Side-chain requirements of a nanobody directed at a Puccinia DUF4219 protein

One aspartate stands out on the surface of the DUF4219 domain-containing protein from Puccinia. It lies in a helix between a threonine-rich loop and a hydrophobic patch, and accepts hydrogen bonds directly from the backbone of the nanobody studied here. All structures and outcomes below are computed predictions, and none comes from an assay.

The target sequence is MSIPNPLKTLTTDNQNTNSQKKESNMEKISSTILKTALEAIPLLTSDNYTLWRNRMDNMLDLQGLRDSLTSELGTLTTSDDVSLRTIITSKLDSSIHPNVINHENEKNTRKIWSSITDYFASTQPANRARVFNELLDLTFN

The starting nanobody is QVQLVESGGGLVQAGGSLRLSCAASGFTVSGRAMYWYRQAPGKEREWVAAISSFGGEQEYADSVKGRFTISRDNAKNTVYLQMNSLKPEDTAVYYCYVFSGGPYWGQGTQVTVSA

The predicted pose of the binder on its target:
């Protein structure tokens, strides 16, 4: 049984003087691809959730963090929680931010992600789930 | 297929040092969060150290801060735990961990610190 995520210990041992270990070609390419993926994520508006989500998922997959963010058993380091929260919230348009971020979730990236997902699941023009639910409501009433 | 294989454990006197290795296969450790946990007899498994995905930041449990150092060698696809100033309470089986499509644990390596 895998468990606990003790997020309280945050240490910045500050070592990333990459001066002596020049990045290999693969590390440089990976860093460039990540930068491209981050720049490709638009501000989230009411009209572009599918694009925003696809681009965000691509970035998460590059970092190997998609399941860590979304799975019930997923774990995030304290540093990755802060980094993802910064990225996600920087990509929210001002018209969306107050609808998905509140005092209960503002410091918890997994809760913020769920809030965004839930907000758009009910308002996204997804023809199957929403139309089916509306038909069920009509049938019961 | 994700696999993690720990090595480097053993018996050491208090105050001594050990370096644990976690050889990974089936994925690349570069740019991926990697973790060390430990489990002492009769106790629950507890987190010890992590190296983050973004920026490779190191994080440590309070009980090992200043004594243990996590690092990775991308060329060898390996994560290390350097353990210095070991104490008897560091005695445990040490596990490497990654979450990649699901939780994956190594088999563990025993560290025993004698007084």
């Amino acid at each position: 049984m895998s468990i606990p995520n003790p997020l309280k210990t945050l240490t910045t041992d500050n070592q990333n003087t990459n001066s002596q270990k020049k990045e290999s070609n693969m590390e440089k390419i990976s860093s460039t691809i990540l930068k491209t993926a981050l720049e490709a994520i638009p501000l989230l508006t009411s009209d572009n959730y599918t694009l925003w989500r696809n681009r965000m998922d691509n970035m998460l997959d590059l970092q190997g963090l998609r399941d860590s963010l979304t799975s019930e058993l997923g774990t995030l380091t304290t540093s990755d929680d802060v980094s993802l929260r910064t990225i996600i919230t920087s990509k929210l348009d001002s018209s969306i931010h107050p609808n998905v971020i509140n005092h209960e979730n503002e410091k918890n990236t997994r809760k913020i992600w769920s809030s965004i997902t839930d907000y758009f699941a009910s308002t996204q023009p997804a023809n199957r789930a929403r139309v089916f639910n509306e038909l069920l409501d009509l049938t019961f009433n | 297929q994700v696999q993690l294989v720990e090595s480097g454990g053993g018996l050491v006197q208090a105050g001594g040092s050990l370096r644990l290795s976690c050889a990974a296969s089936g994925f690349t450790v570069s740019g991926r969060a990697m973790y060390w946990y430990r489990q002492a007899p009769g106790k629950e498994r507890e987190w010890v150290a992590a190296i983050s995905s973004f920026g490779g930041e190191q994080e440590y449990a309070d009980s090992v801060k200043g004594r243990f150092t996590i690092s990775r060698d991308n060329a060898k696809n390996t994560v290390y735990l350097q353990m210095n100033s070991l104490k008897p309470e560091d005695t445990a089986v040490y596990y490497c961990y990654v979450f990649s499509g699901g939780p994956y644990w190594g088999q563990g390596t025993q560290v025993t610190v004698s007084a």

Numbering is sequential along each chain, with no antibody scheme applied. The aspartate is target D80, and its partners are S53 and F54 in the binder's CDR2. Binder Y35 and E59 lie against the loop and adjoining helix at target T75 to S79, while F99 and G101 in CDR3 meet the region around target D67. Each variant is made from, and compared with, the best design so far, called the baseline.

With G31S/Y35N/E59N/F99H, the binder is predicted to end up binding far worse, and no reliable pose emerges. In the baseline, Y35 rests on target T75 and T77, E59 hydrogen-bonds to the backbone of T78 and S79, and F99 covers D67, S68, S71, L73 and G74. Smaller, polar replacements may give up too much of this surface at once.

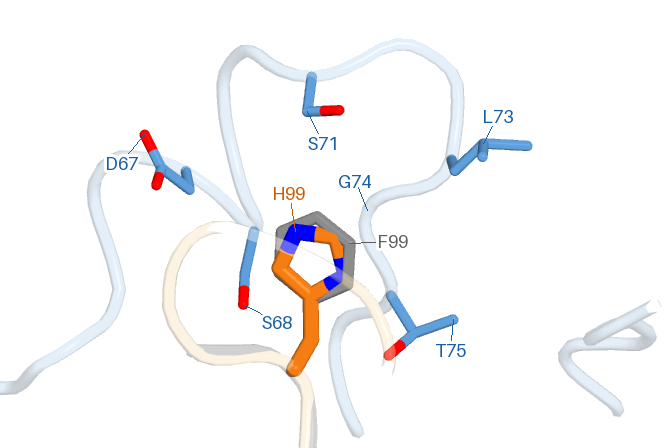
F99H overlaid on the baseline pose near target D67, S71 and L73, with the old side chain gray, the new one orange and target residues blue. Each close-up shows one of several predicted models, with close polar atoms joined by dashes; the text goes by what most predictions agree on, which may be fewer bonds.

In simulations of the complex, the S52K/F54Y variant binds far less favorably than the baseline and has no settled position. Binder S52 lies against target T77, where lysine may not fit. F54 packs among target Q63, L65, D80, S83, L84 and I87, where a tyrosine hydroxyl could be costly to bury.

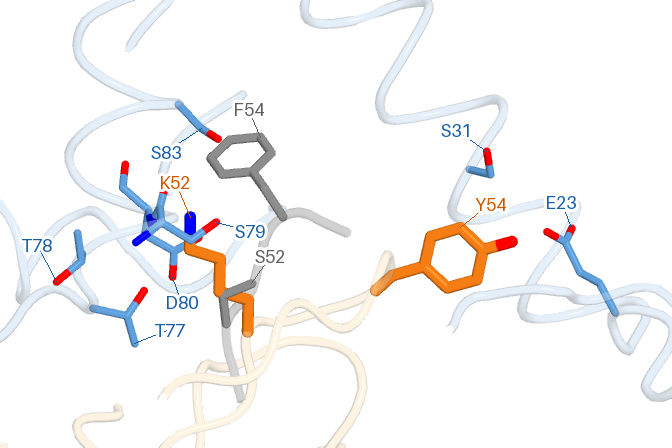
S52K/F54Y overlaid on the baseline pose, near target T77, D80 and S83.

When A33Q/E57I is introduced, predicted binding improves, and the variant becomes the baseline. Binder A33 only grazes the target, whereas Q33 packs against L65, L76, T77 and D80 and hydrogen-bonds to S68, T77 and the backbone of T75 and T77. An amide both donates and accepts, which suits this polar stretch. I57 keeps the contact with target S79 while removing a negative charge from an acidic neighborhood, so either mutation may contribute. The pose shifts, and binder S52 and E59 ease away from T77.

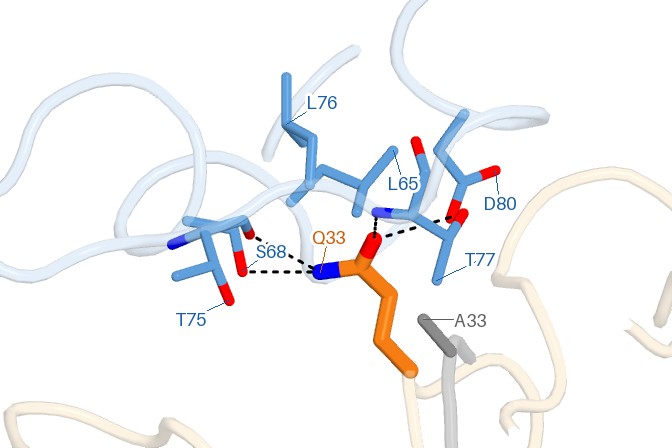
A33Q among target L65, S68, T75, L76, T77 and D80.

In the Q33L/F54E variant, modelled recognition of the target is far poorer, with no dependable pose. Leucine cannot reproduce the side-chain hydrogen bonds of Q33. Glutamate would put a charge beside target D80, in the greasy patch that F54 occupies, which now includes target L34.

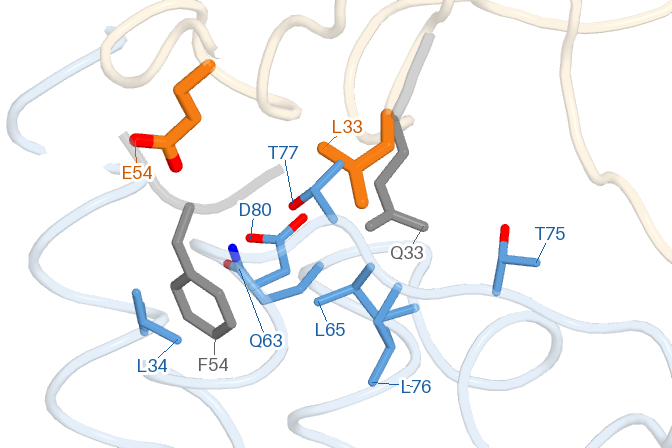
Q33L/F54E overlaid on the baseline pose, near target L34, L65, T77 and D80.

The binder bearing S53A/F54Y/E59I/F99Y is expected to stick far less well than the baseline, and cannot be placed with confidence. Alanine lacks the hydroxyl with which S53 reaches the backbone of target Q63, and isoleucine cannot bond to the backbone of T78 and S79 as E59 does. Both phenylalanines also gain hydroxyls, so no single cause can be assigned.

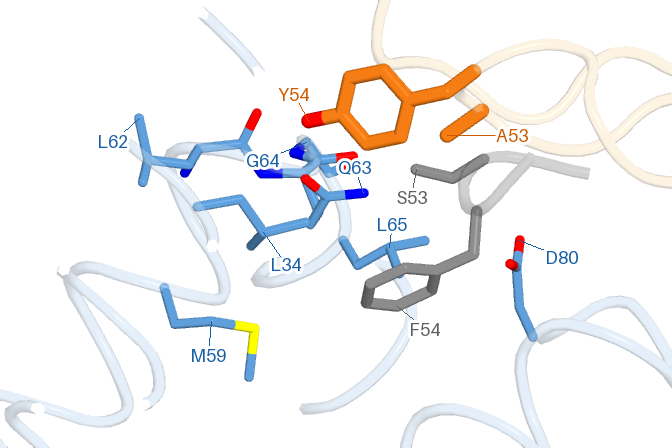
S53A/F54Y overlaid on the baseline pose, near target Q63, L65 and D80.

As for Q33A/S53G, predicted binding ends up far worse, and the pose is uncertain. The glutamine's hydrogen bonds are forfeited, yet the starting design docks with alanine there. This casts suspicion on S53G, which removes a side chain that meets target Q63 and L65 and may loosen the backbone facing D80.

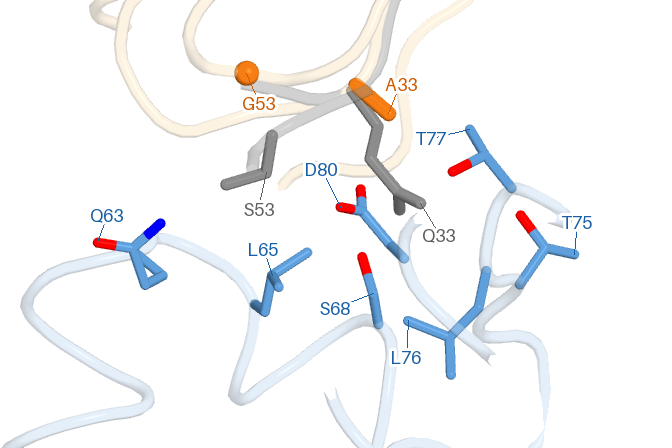
Q33A/S53G overlaid on the baseline pose, near target Q63, L65, T77 and D80.

Simulated with the target, S52N/G101P binds far less favorably and yields no trustworthy complex. Binder G101 makes a backbone hydrogen bond to target D67, and proline, which lacks an amide hydrogen and restricts the loop, would probably disrupt it. S52 only brushes target T77, S79 and D80, but asparagine may crowd that space.

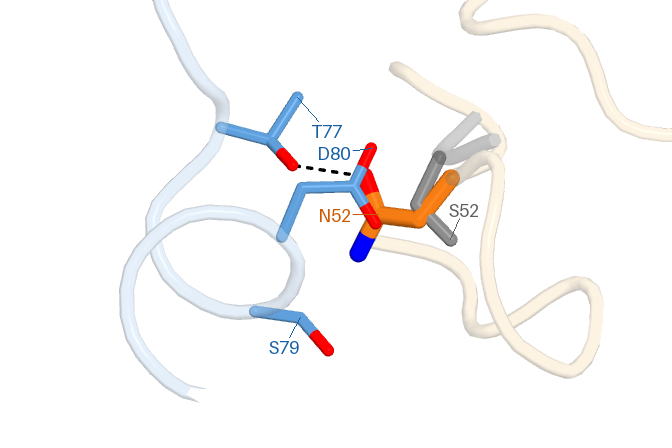
S52N beside target T77, S79 and D80.

Introducing G31N/Q33A/S53G/S100D greatly weakens predicted binding. The binder moves to a different surface, where A33 contacts target D118 and D100 lies against K111. The move is consistent with the loss of Q33 and S53 as anchors, and in the old pose D100 would also face the like-charged target D67.

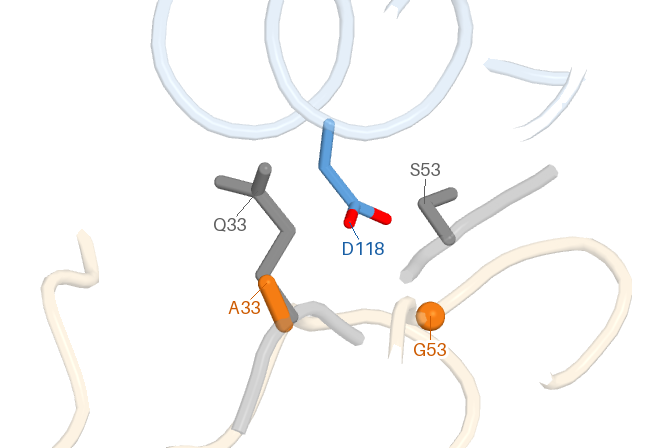
Q33A/S53G near target D118, with the old binder overlaid on the new pose.

For R32Q/Q33L/F54N/I57S, computed recognition is far poorer, and no clear pose is found. Binder R32 only skims target G64, and I57 touches S79. The likelier losses are the hydrogen bonds of Q33 and the ring of F54, since asparagine is too small and polar to cover target L34, L84 and I87 in the same way.

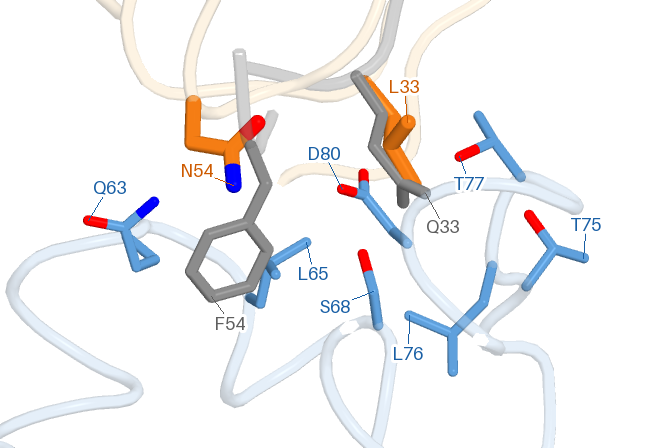
Q33L/F54N overlaid on the baseline pose, near target Q63, L65, T77 and D80.

A binder carrying S52R/F54E is predicted to hold the target far less well, without a defined position. Arginine might seem a good partner for target D80, but it is much bulkier than S52. Any attraction apparently fails to offset that bulk or the charge replacing the F54 ring.

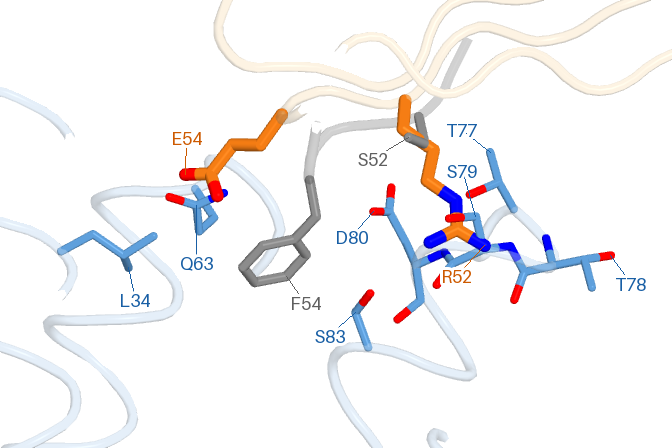
S52R/F54E overlaid on the baseline pose, near target L34, T77 and D80.

With S52G/F54W, the binder ends up far worse in predicted binding, and its placement is unresolved. Tryptophan preserves aromatic character but may be too large for the space between target L65, L84 and I87. Glycine cannot crowd T77, although it could make CDR2 more flexible.

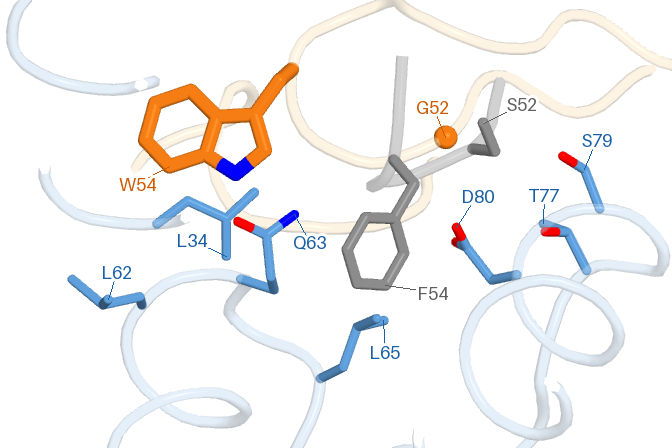
S52G/F54W overlaid on the baseline pose, near target L34, L65, T77 and D80.

In simulation, S53P/I57W/E59D/F99W binds far less favorably than the baseline and gives no credible pose. Proline removes the backbone donor that S53 offers target D80, and aspartate may fall short of the T78 and S79 backbone that E59 reaches. The tryptophans add bulk beside target S79 and L73.

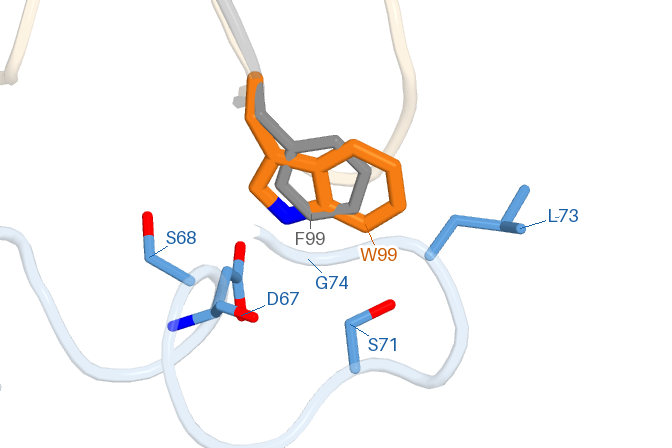
F99W overlaid on the baseline pose, near target D67, S71 and L73.

When F54E/G101S is introduced, modelled binding is greatly weakened and the pose is again uncertain. Serine could in principle keep the backbone bond to target D67, though it may strain a turn suited to glycine. F54E has now fared badly with three different partners, which implicates the buried charge without isolating it.

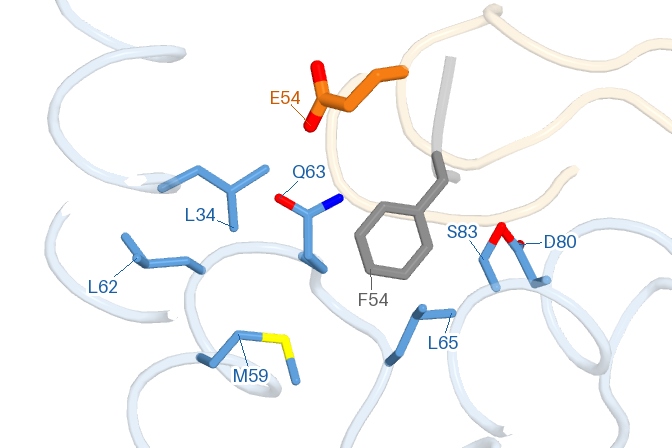
F54E overlaid on the baseline pose, near target L34, L65, D80 and S83.

In the G31N/F99V variant, predicted recognition is better, and both mutations enter the baseline. N31 grazes target L62 as well as Q63, and binder R32 now packs against G64. V99 keeps only D67 of the surface that phenylalanine covered. The contacts do not readily explain the gain, but they show that the pose can survive without this ring.

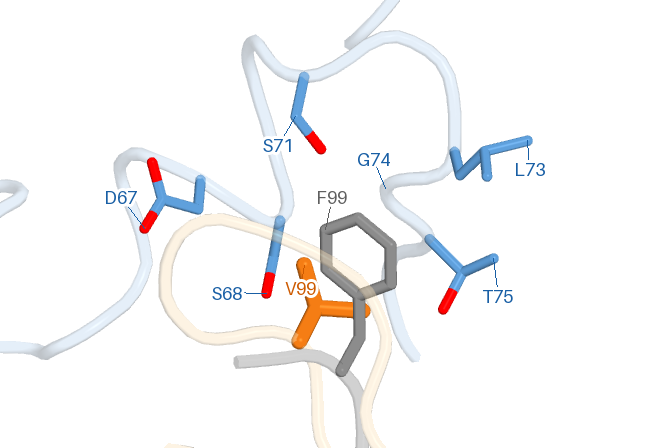
F99V beside target D67, S68, S71 and L73.

The binder bearing S30R/Q58P/V99F/S100N is predicted to stick better than the baseline, and replaces it. Binder S30 has no steady contact, whereas R30 forms salt bridges with target E23 and E27, extending the interface along an acidic helix. F99 regains target S71, L73 and G74, although binder P103 leaves L73. P58 makes no lasting contact, and N100, like the serine before it, only brushes D67. The salt bridges are a plausible source of the gain, but are not tested alone.

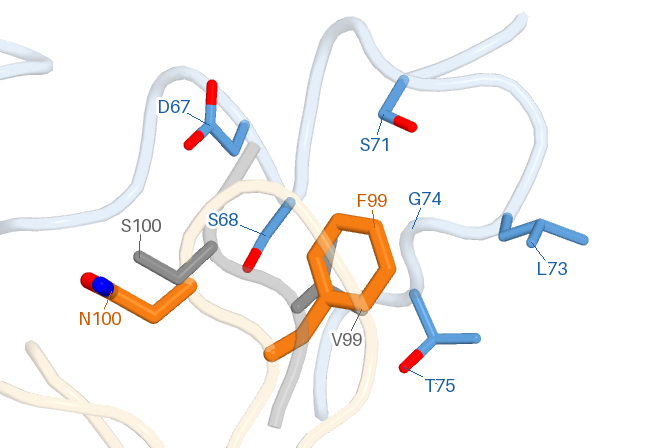
V99F/S100N beside target D67, S71, L73 and G74.

As for Q33I/A50T, the binder is computed to bind worse, though it remains docked. I33 still packs on target L65, L76 and T77, but loses the contact with D80 and all the glutamine's hydrogen bonds. T50, like alanine, scarcely meets T77, a residue that binder S52 now packs against and Y35 and E59 do not. Hydrophobic filling at position 33 thus seems a poor substitute for polar pairing.

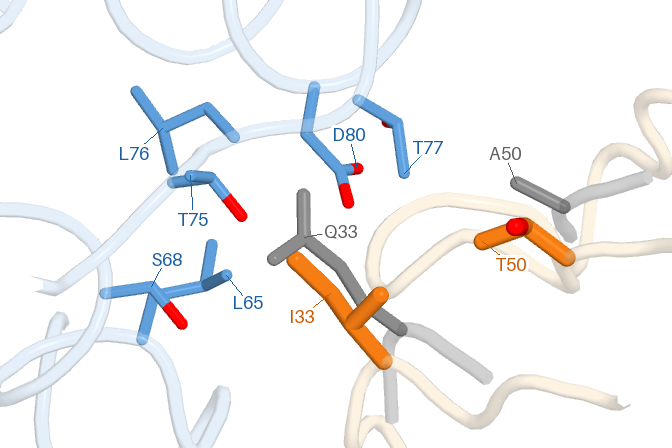
Q33I/A50T near target L65, S68, T75, T77 and D80.

In the simulated complex, S53R/E59Y binds far less favorably, and no convincing pose remains. Arginine probably cannot fit where S53 nestles against target Q63, L65 and D80, while tyrosine is unlikely to match the bonds from E59 to the T78 and S79 backbone.

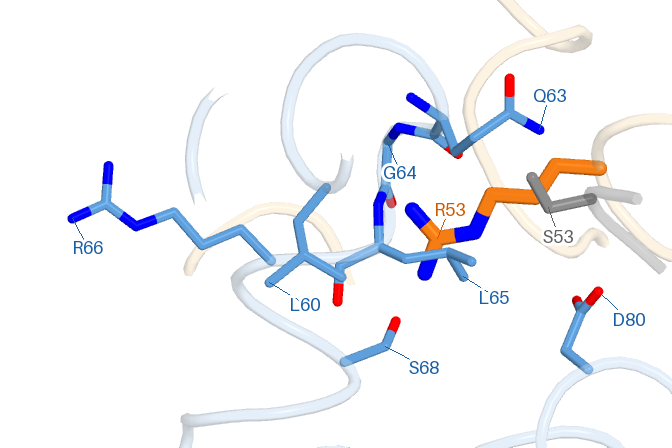
S53R overlaid on the baseline pose, near target Q63, L65 and D80.

The best design overall therefore carries S30R/G31N/A33Q/E57I/Q58P/S100N, with F99 restored. It is predicted to bind far better than the starting nanobody, through a confidently modelled interface in which binder N31 also hydrogen-bonds to target S30.

Its sequence is QVQLVESGGGLVQAGGSLRLSCAASGFTVRNRQMYWYRQAPGKEREWVAAISSFGGIPEYADSVKGRFTISRDNAKNTVYLQMNSLKPEDTAVYYCYVFNGGPYWGQGTQVTVSA

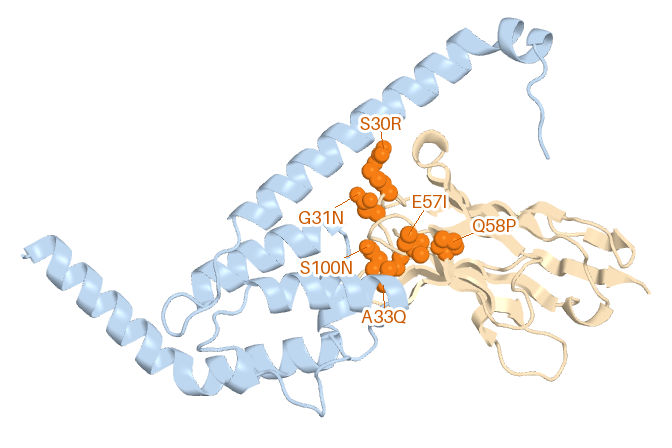
The final complex, with the target pale blue, the binder pale orange and side chains that differ from the start as orange spheres.

The predictions favor a binder whose CDR2 backbone bonds to target D80, with a small hydroxyl side chain at position 53 for Q63 and phenylalanine at 54 for the patch of L34, L65, L84 and I87. They favor glutamine at 33 to pair with target S68, T75 and T77, glutamate at 59 for the T78 and S79 backbone, and arginine at 30 opposite E23 and E27. In CDR3, glycine at 101 keeps the backbone bond to target D67, while position 99 accommodates phenylalanine or valine. Best avoided are charge, polarity or extra bulk at 54, replacement of the serines at 52 and 53, purely hydrophobic residues at 33, and proline where the backbone donates a hydrogen bond. Because every variant combines mutations, these preferences are inferred from recurring patterns and contacts.